Arginine is the signature residue of this site, recurring along a helical surface alongside lysines and a pair of phenylalanines. The target is large ribosomal subunit protein uL29 from Nitrobacter hamburgensis, and the binder is an antibody Fv.

Target sequence: MAAMKTSDIRAMSPDQMDDAVANLKKERFNLRFQRATGQLENTSRMREARRDIARIKTIAAQKRDAKK

Starting design: VH: QVQLVQSGAEVKKPGASVKVSCKASGYNVLEYSIHWVRQAPGQGLEWMGTITFYIGDANYAQKFQGRVSMTRDTSTSTVYMELSSLRYEDTAVYYCARLEDDDGYYGGGSDDGDFDYWGQGTLVTVSS VL: QSVLTQPASVSGSPGQSITISCTGTSSDIEDFLLISWYQQHPGKAPKLMIYEVSRRASGVSSRFSGSKSGNTASLTISGLQAEDEADYYCFSETVDDTIVFGGGTKLTVL

Computed backbone of the complex, before any changes:
């Protein structure tokens, strides 16, 4: 479960970034559900997914500001 | 439109417990978490914890582990925060809030960072 | 342990620009990638002004702007007005899904 690379994020379109954030939020929701109900496993993945969301949002903001 | 309405002020003795309610309306409550934040008189904001409304999973600030319990009732769209073993320094206004960076959304990645909403606050006074 | 540090107070005159700083200290350097700013007038609940470092919340004047360099975020208020006198808190969500508020900065308009 490697963190997303900054270069890969910068290569995404705005739509791809939005989709990636949505998928990561869905993954985090499912991991919280697993933790709350039956507990399975990869607790480090919750942290990594949060980091990936923050990285994507940071780069997306940089790109929006550059277009202004 | 979005409203978070909290229960009324409380006066408690040291060692007691208090349970504050927060009723949410005007939005799809299952898509969001509710946070609890307190503010002692003349002091800053202090985060206590979060409860995911759909799942009922709670995450507490380390300072409050063992003393705080957050629960919800989906049928009434209400969350509860209970703080036990009260001390004088627990005197504060307690807020519930739907904060802008919330990933409690069930089933999908909808963006929701546009607005946050706060309850009116509940004063809890701990005195002898 | 994640901490956001703000000056206790800042002041400015009407029409001036002022900047409030928020410096993060954390065992995980990515805890502070996204910073928000809250305004609080006495007796009122906090109001979101800036989120995701530099995005203004709906209805917030363009006089408010946010930026970040390294571990230090800044809230800048241009064209300072009397109603800007309030307490300002920075805020971040950590990678462990906890929330950290800065200690707050009292802005006085002289």
């Amino acid at each position: 479960m490697a963190a997303m690379k900054t270069s890969d994020i910068r290569a995404m379109s705005p739509d791809q970034m939005d989709d990636a954030v949505a998928n990561l939020k869905k993954e985090r929701f499912n991991l919280r559900f697993q933790r709350a109900t039956g507990q399975l496993e990869n607790t480090s993945r919750m942290r990594e997914a949060r980091r990936d969301i923050a990285r994507i949002k940071t780069i997306a903001a940089q790109k929006r500001d550059a277009k202004k | 439109q979005v409203q978070l309405v909290q229960s009324g002020a409380e006066v408690k003795k040291p060692g007691a417990s208090v349970k504050v309610s927060c009723k949410a309306s005007g939005y799809n409550v299952l898509e969001y978490s509710i946070h609890w934040v307190r503010q002692a008189p003349g002091q800053g904001l202090e985060w206590m914890g979060t409860i995911t409304f759909y799942i009922g999973d709670a995450n507490y600030a380390q300072k409050f582990q063992g003393r705080v319990s957050m629960t919800r009732d989906t049928s009434t769209s209400t969350v509860y925060m209970e703080l036990s073993s009260l001390r004088y320094e627990d005197t504060a206004v307690y807020y519930c809030a739907r904060l802008e960076d919330d990933d409690g959304y069930y089933g999908g990645g909808s963006d929701d960072g546009d607005f946050d909403y706060w309850g009116q606050g509940t004063l809890v006074t701990v005195s002898s | 342990q994640s901490v956001l540090t703000q000056p206790a107070s800042v002041s400015g005159s009407p029409g001036q620009s002022i900047t409030i700083s928020c410096t993060g200290t954390s065992s995980d350097i990515e805890d502070f990638l996204l910073i928000s700013w809250y305004q609080q007038h006495p007796g009122k609940a906090p109001k979101l002004m800036i989120y995701e470092v530099s995005r203004r919340a709906s209805g917030v004047s363009s006089r408010f702007s946010g930026s970040k360099s390294g571990n230090t975020a800044s809230l800048t208020i241009s064209g300072l007005q009397a109603e800007d006198e309030a307490d300002y808190y920075c805020f971040s969500e950590t990678v462990d899904d906890t929330i950290v508020f800065g200690g707050g900065t009292k802005l006085t308009v002289l």

All structures and binding effects described here come from prediction rather than measurement. Binder residues are marked VH or VL and numbered sequentially along each chain; unmarked residues belong to the target. Each step modifies the incumbent, the best design so far.

## Step 1: Three loops

What follows from VH Gly109Asp together with VL Phe32Ala/Glu93Leu? VL Glu93, in CDR-L3, lies against Arg50 and forms a salt bridge with it. The other two positions make no lasting target contact.

Result: The variant underperforms badly in silico, and no reliable binding pose emerges. Leucine cannot pair with arginine's charge, which is a plausible cause, but three simultaneous changes leave the blame unassigned.

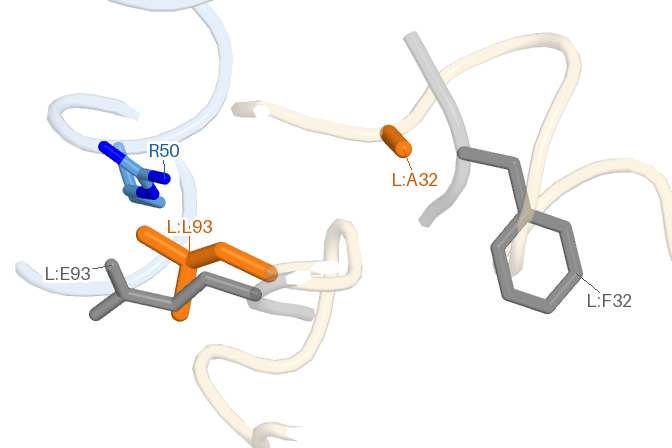
VL Glu93Leu and Phe32Ala are overlaid on the earlier pose near Arg50, with old side chains gray, new ones orange and target residues blue. Throughout, dashed lines are the polar contacts of just the one model drawn; the discussion ignores those that don't recur across predictions.

## Step 2: VH 52 and 57

How does VH Thr52Tyr/Asp57Thr fare in CDR-H2? VH Thr52 only grazes Arg32, while VH Asp57 makes a salt bridge with Arg35.

Result: The predicted effect is positive, and this becomes the incumbent. VH Tyr52 rests on Arg32, and VH Thr57 on Ala36. VL Glu93 adds salt bridges to Arg28 and Arg32, and VL Val95 moves from Arg51 to Arg50. An aromatic ring offers arginine a broad surface, which may help offset the lost Arg35 bridge, though neither change is tested alone.

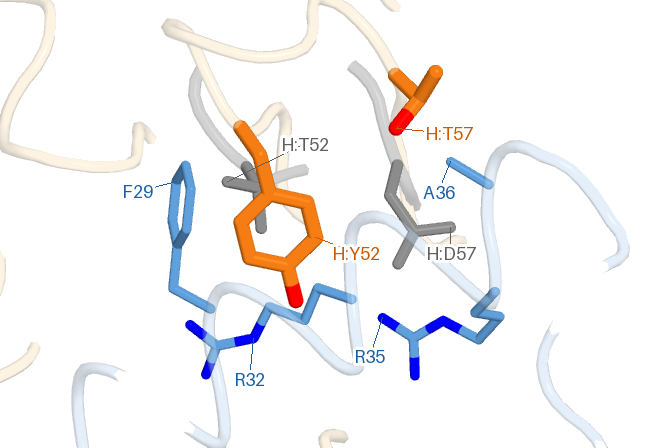
VH Thr52Tyr/Asp57Thr is shown with Phe29, Arg32, Arg35 and Ala36.

## Step 3: VH 54

What does VH Tyr54Lys do to a CDR-H2 position whose ring leans on Phe29?

Result: The change is predicted to be harmless, with no real gain, so the incumbent stays. The lysine also lies against Phe29, and VH Asp101 gains a salt bridge to Lys25. Lysine's long hydrocarbon stem may substitute adequately for the ring.

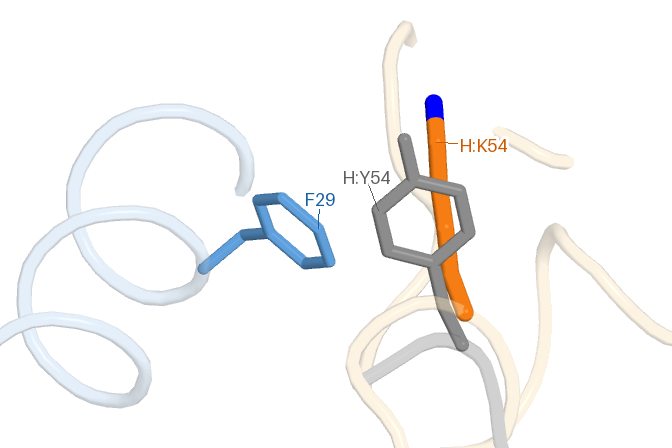
VH Tyr54Lys is shown beside Phe29.

## Step 4: VH 57

VH Thr57 sits against Ala36. What is the effect of VH Thr57Ile?

Result: The variant is predicted to bind more tightly and takes over as incumbent. Isoleucine keeps the Ala36 contact, while VL Asp97 loses one with Met46. Exchanging a hydroxyl for more hydrocarbon probably suits alanine's nonpolar methyl group.

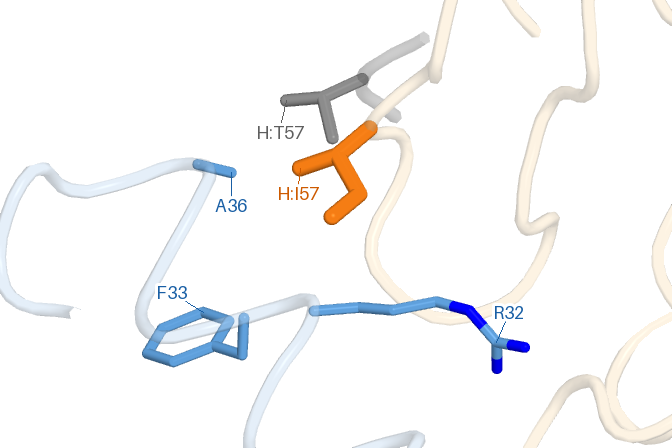
VH Thr57Ile is shown with Arg32, Phe33 and Ala36.

## Step 5: VL 93

VL Glu93 now bridges Arg28, Arg32 and Arg50, also resting against the last. What happens with VL Glu93Gly?

Result: This is predicted to be very harmful, and the complex has no trustworthy pose. Glycine removes both the charge and the side chain's reach, suggesting that this acid anchors the arginine cluster.

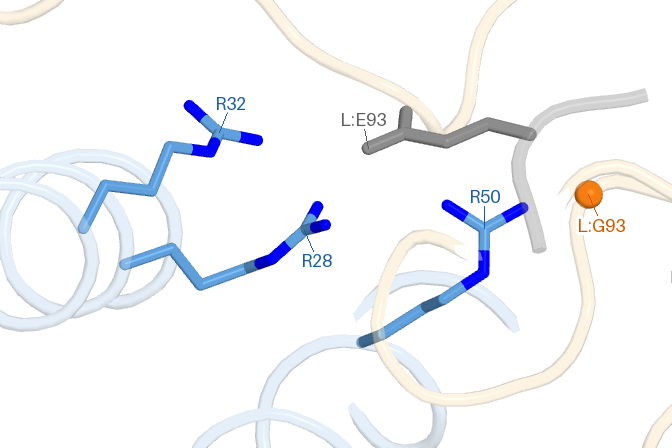
VL Glu93Gly is shown with Arg28, Arg32 and Arg50.

## Step 6: VL 94

How does VL Thr94Leu affect a CDR-L3 position that just brushes Arg50?

Result: It is inferior by the score and is dropped. Leucine makes the same marginal contact. VL Glu52 gains a bridge to Arg64, but VL Asp96 loses its bridge to Arg47 and VH Ile55 leaves Phe33. The larger side chain may disturb the loop's shape.

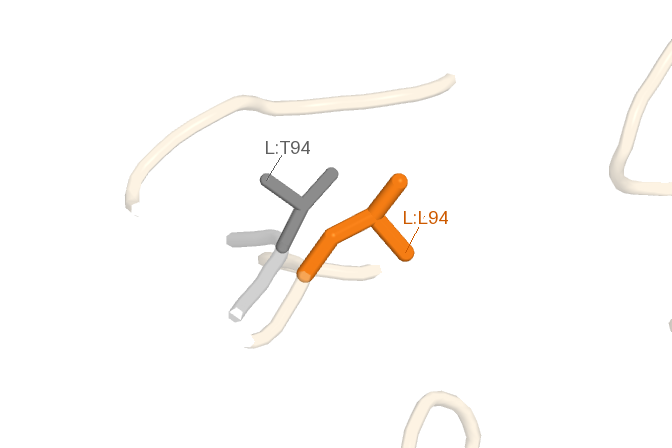
VL Thr94Leu is shown, with no target residue near enough to draw.

## Step 7: VL 53 and 94

What about VL Val53Leu/Thr94Gln? VL Val53, in CDR-L2, has no consistent target contact, and VL Thr94 skims Arg50.

Result: The pair is predicted to bind more weakly and is not kept. VL Leu53 reaches Thr58, while VL Gln94 still only skims Arg50. VL Phe32 meets Ala54 and Arg55, and VL Glu93 gains a backbone hydrogen bond to Arg50. However, VL Leu33 leaves Ala54, and the bridge from VL Asp96 to Arg47 disappears. These mixed contacts give no clear explanation.

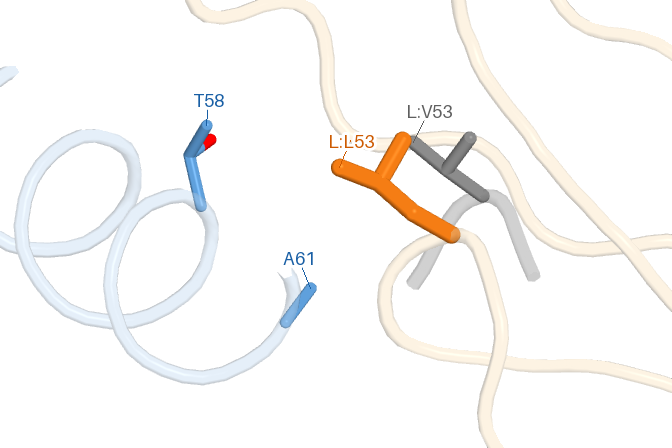
VL Val53Leu is shown near Thr58 and Ala61.

## Step 8: VH 54, VL 56 and 93

What comes of VH Tyr54Lys with VL Arg56Tyr/Glu93Asp? In this incumbent, neither VH Tyr54 nor VL Arg56 holds a steady target contact, while VL Glu93 bridges Arg28, Arg32 and Arg50.

Result: The predicted effect is strongly negative, with no dependable pose. Aspartate retains the charge with one less methylene of reach, which could matter in this setting, but the untested VL Arg56Tyr could equally be responsible.

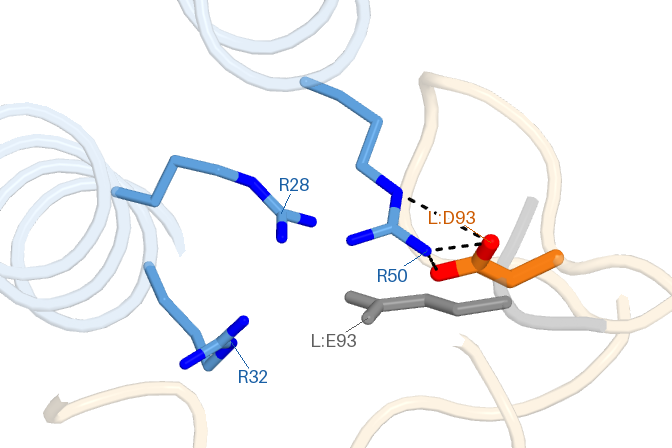
VL Glu93Asp is shown with Arg28, Arg32 and Arg50.

## Step 9: VH 57, VL 93 and 95

How does VH Ile57Thr with VL Glu93Asp/Val95Asp compare? VH Ile57 contacts Ala36, VL Glu93 holds its three arginines, and VL Val95 lies along Arg47, Arg50 and Arg51.

Result: The variant is far inferior by the score. The pose shifts: VL Asp93 makes only a backbone hydrogen bond to Arg50, and VL Asp95 scarcely reaches Arg47 and Arg50. VH Thr57 stays on Ala36, but VL Arg55 leaves Arg64 and VL Asp96 loses Arg47. Neither new acid forms a salt bridge, which likely contributes.

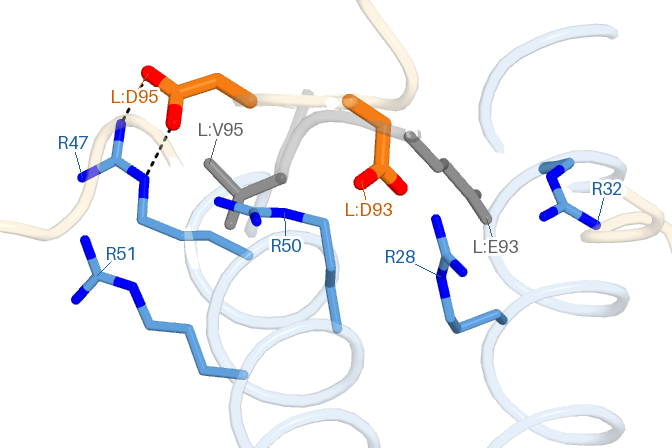
VL Glu93Asp/Val95Asp is shown with Arg28, Arg32, Arg47, Arg50 and Arg51.

## Step 10: VH 54, VL 93 and 95

What if VL Glu93Asp/Val95Asp comes with VH Tyr54Lys? The two VL residues start from the same arginine contacts, and VH Tyr54 has no stable partner.

Result: This combination outperforms the incumbent in silico and replaces it. VL Asp93 bridges Arg28 and Arg50, with a backbone hydrogen bond to the latter. VL Asp95 bridges Arg50 and Arg51 and rests on Arg47. VL Thr94 adds a backbone hydrogen bond to Arg50, although VL Asp96 loses its Arg47 bridge. VH Lys54 makes no lasting contact.

The two acids appear to share the arginine cluster well. Since step 9 has the same pair, their value evidently depends on context: VH Ile57, VH Lys54 or both.

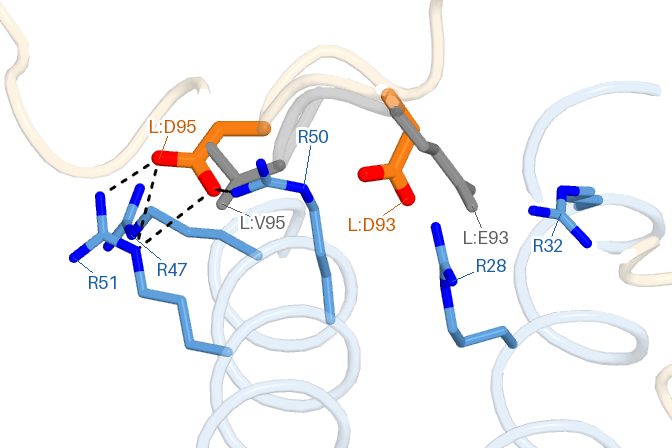
VL Glu93Asp/Val95Asp is shown among Arg28, Arg32, Arg47, Arg50 and Arg51.

## Step 11: VL 55

VL Arg55, in CDR-L2, lies against Arg64, placing two positive charges close together. What does VL Arg55Glu do?

Result: It is predicted to bind much more weakly and is discarded, even though glutamate forms a salt bridge with Arg64. The contacts do not explain this. Arginines can stack despite their charge, and that packing may be worth more than the bridge.

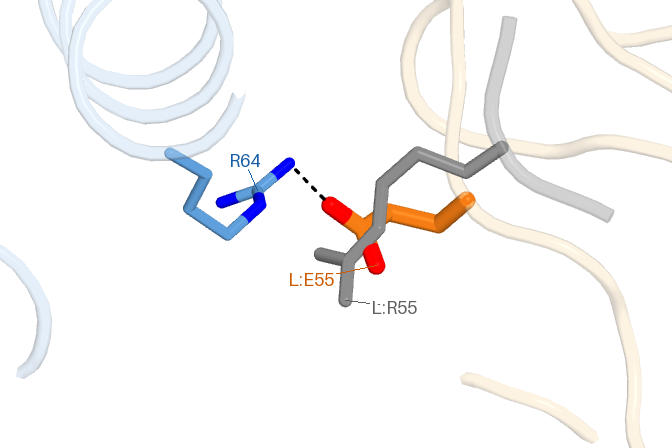
VL Arg55Glu is shown beside Arg64.

## Step 12: VH 115

Does VH Phe115Asp matter, at a CDR-H3 position with no persistent target contact?

Result: The predicted effect is neutral, and the incumbent stands. Aspartate finds no partner either, suggesting that extra negative charge offers little away from the interface.

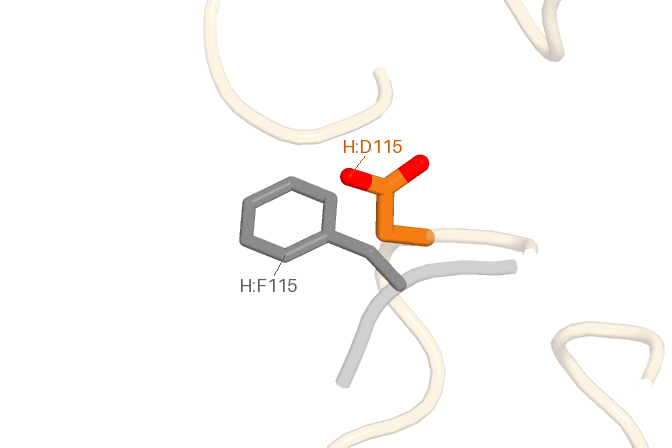
VH Phe115Asp is shown, with no target residue close enough to draw.

## Step 13: VH 54 and 115, VL 95

What follows from VH Lys54Phe/Phe115Asp with VL Asp95Val? Neither VH residue engages the target steadily, while VL Asp95 bridges Arg50 and Arg51 and touches Arg47.

Result: The set is predicted to be harmful and is rejected. VL Val95 rests on Arg47 and Arg50 without salt bridges, VL Asp93 loses Arg28, and VL Thr94 loses its hydrogen bond. VH Phe54 grazes Phe29, where VH Tyr106 replaces VH Tyr105. New bridges join VH Asp101 to Lys57 and VL Asp96 to Arg47. The weakened network around Arg50 is the likeliest cause, though it is not isolated.

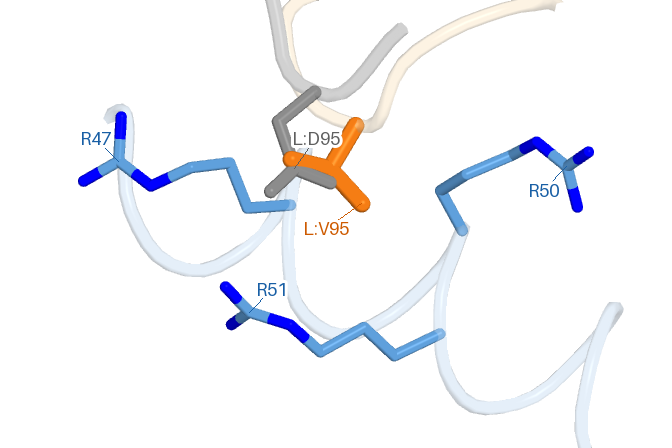
VL Asp95Val is shown with Arg47, Arg50 and Arg51.

## Step 14: VL 53 and 94

How does VL Val53Leu/Thr94Gln fare on the present incumbent? VL Val53 has no regular contact, and VL Thr94 now makes a backbone hydrogen bond to Arg50.

Result: It underperforms by a wide margin in silico. VL Leu53 hardly reaches Thr58, and VL Gln94 only brushes Arg47, Arg50 and Arg51. The hydrogen bond is gone, perhaps because the longer side chain alters the backbone's position, though VL Leu53 may share the blame.

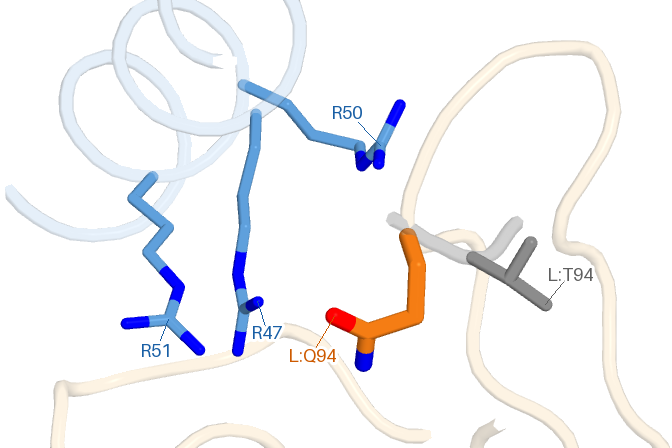
VL Thr94Gln is shown with Arg47, Arg50 and Arg51.

## Step 15: VH 57 and 109

What does VH Ile57Thr/Gly109Ser do? VH Ile57 now lies against both Arg32 and Ala36, while VH Gly109, in CDR-H3, has no steady partner.

Result: The predicted effect is sharply negative, so the incumbent remains. VH Thr57 keeps only Ala36, and VH Ser109 gains nothing. VH Asp103 loses its backbone hydrogen bond to Arg32, VH Tyr105 leaves Phe29, and VL Arg55 leaves Arg64. This agrees with the preference for isoleucine in step 4, although serine could also restrict the loop.

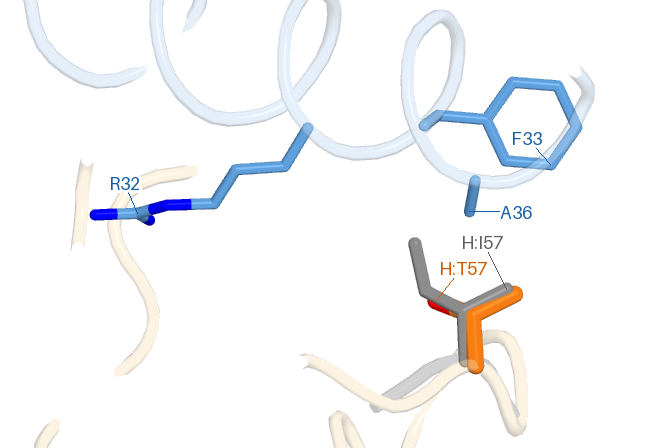
VH Ile57Thr is shown with Arg32, Phe33 and Ala36.

## What the target wants

The best design comes from step 10 and carries VH Thr52Tyr/Tyr54Lys/Asp57Ile and VL Glu93Asp/Val95Asp. It is far superior to the start by the score, and its predicted interface is moderately confident.

Final design: VH: QVQLVQSGAEVKKPGASVKVSCKASGYNVLEYSIHWVRQAPGQGLEWMGTIYFKIGIANYAQKFQGRVSMTRDTSTSTVYMELSSLRYEDTAVYYCARLEDDDGYYGGGSDDGDFDYWGQGTLVTVSS VL: QSVLTQPASVSGSPGQSITISCTGTSSDIEDFLLISWYQQHPGKAPKLMIYEVSRRASGVSSRFSGSKSGNTASLTISGLQAEDEADYYCFSDTDDDTIVFGGGTKLTVL

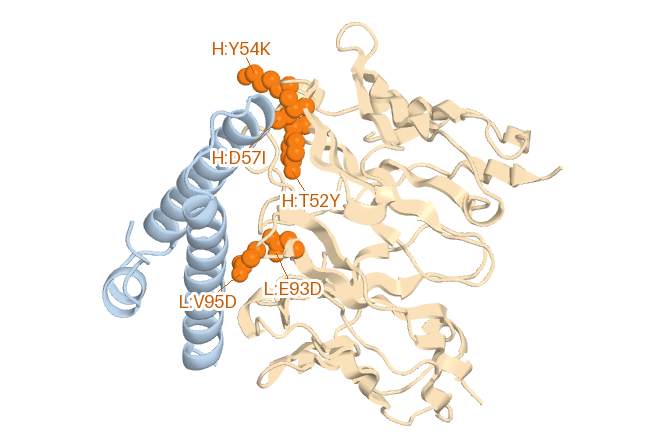
The whole final complex shows the target in pale blue, the binder in pale orange and side chains that differ from the start as orange spheres.

The predictions favor acids placed directly against the arginines. VL 93 is central, as glutamate or, in the final combination with VL Asp95, as aspartate; together those aspartates hold Arg28, Arg50 and Arg51. In the model, VH Asp103 and VL Asp97 also bridge Arg28 and Arg32, VL Asp28 and VL Glu30 meet Arg51, and VL Glu52 meets Lys57.

Around Phe29, Arg32, Phe33 and Ala36, the predictions favor aromatic and nonpolar packing from VH Tyr52, VH Ile55, VH Ile57 and VH Tyr105, with the clearest evidence for isoleucine over threonine at VH 57. VH 54 accepts tyrosine or lysine.

They disfavor removing the acid at VL 93, enlarging VL Thr94 and reversing the charge of VL Arg55. Even on this very basic target, an added acid is predicted to help only in a suitable position and context.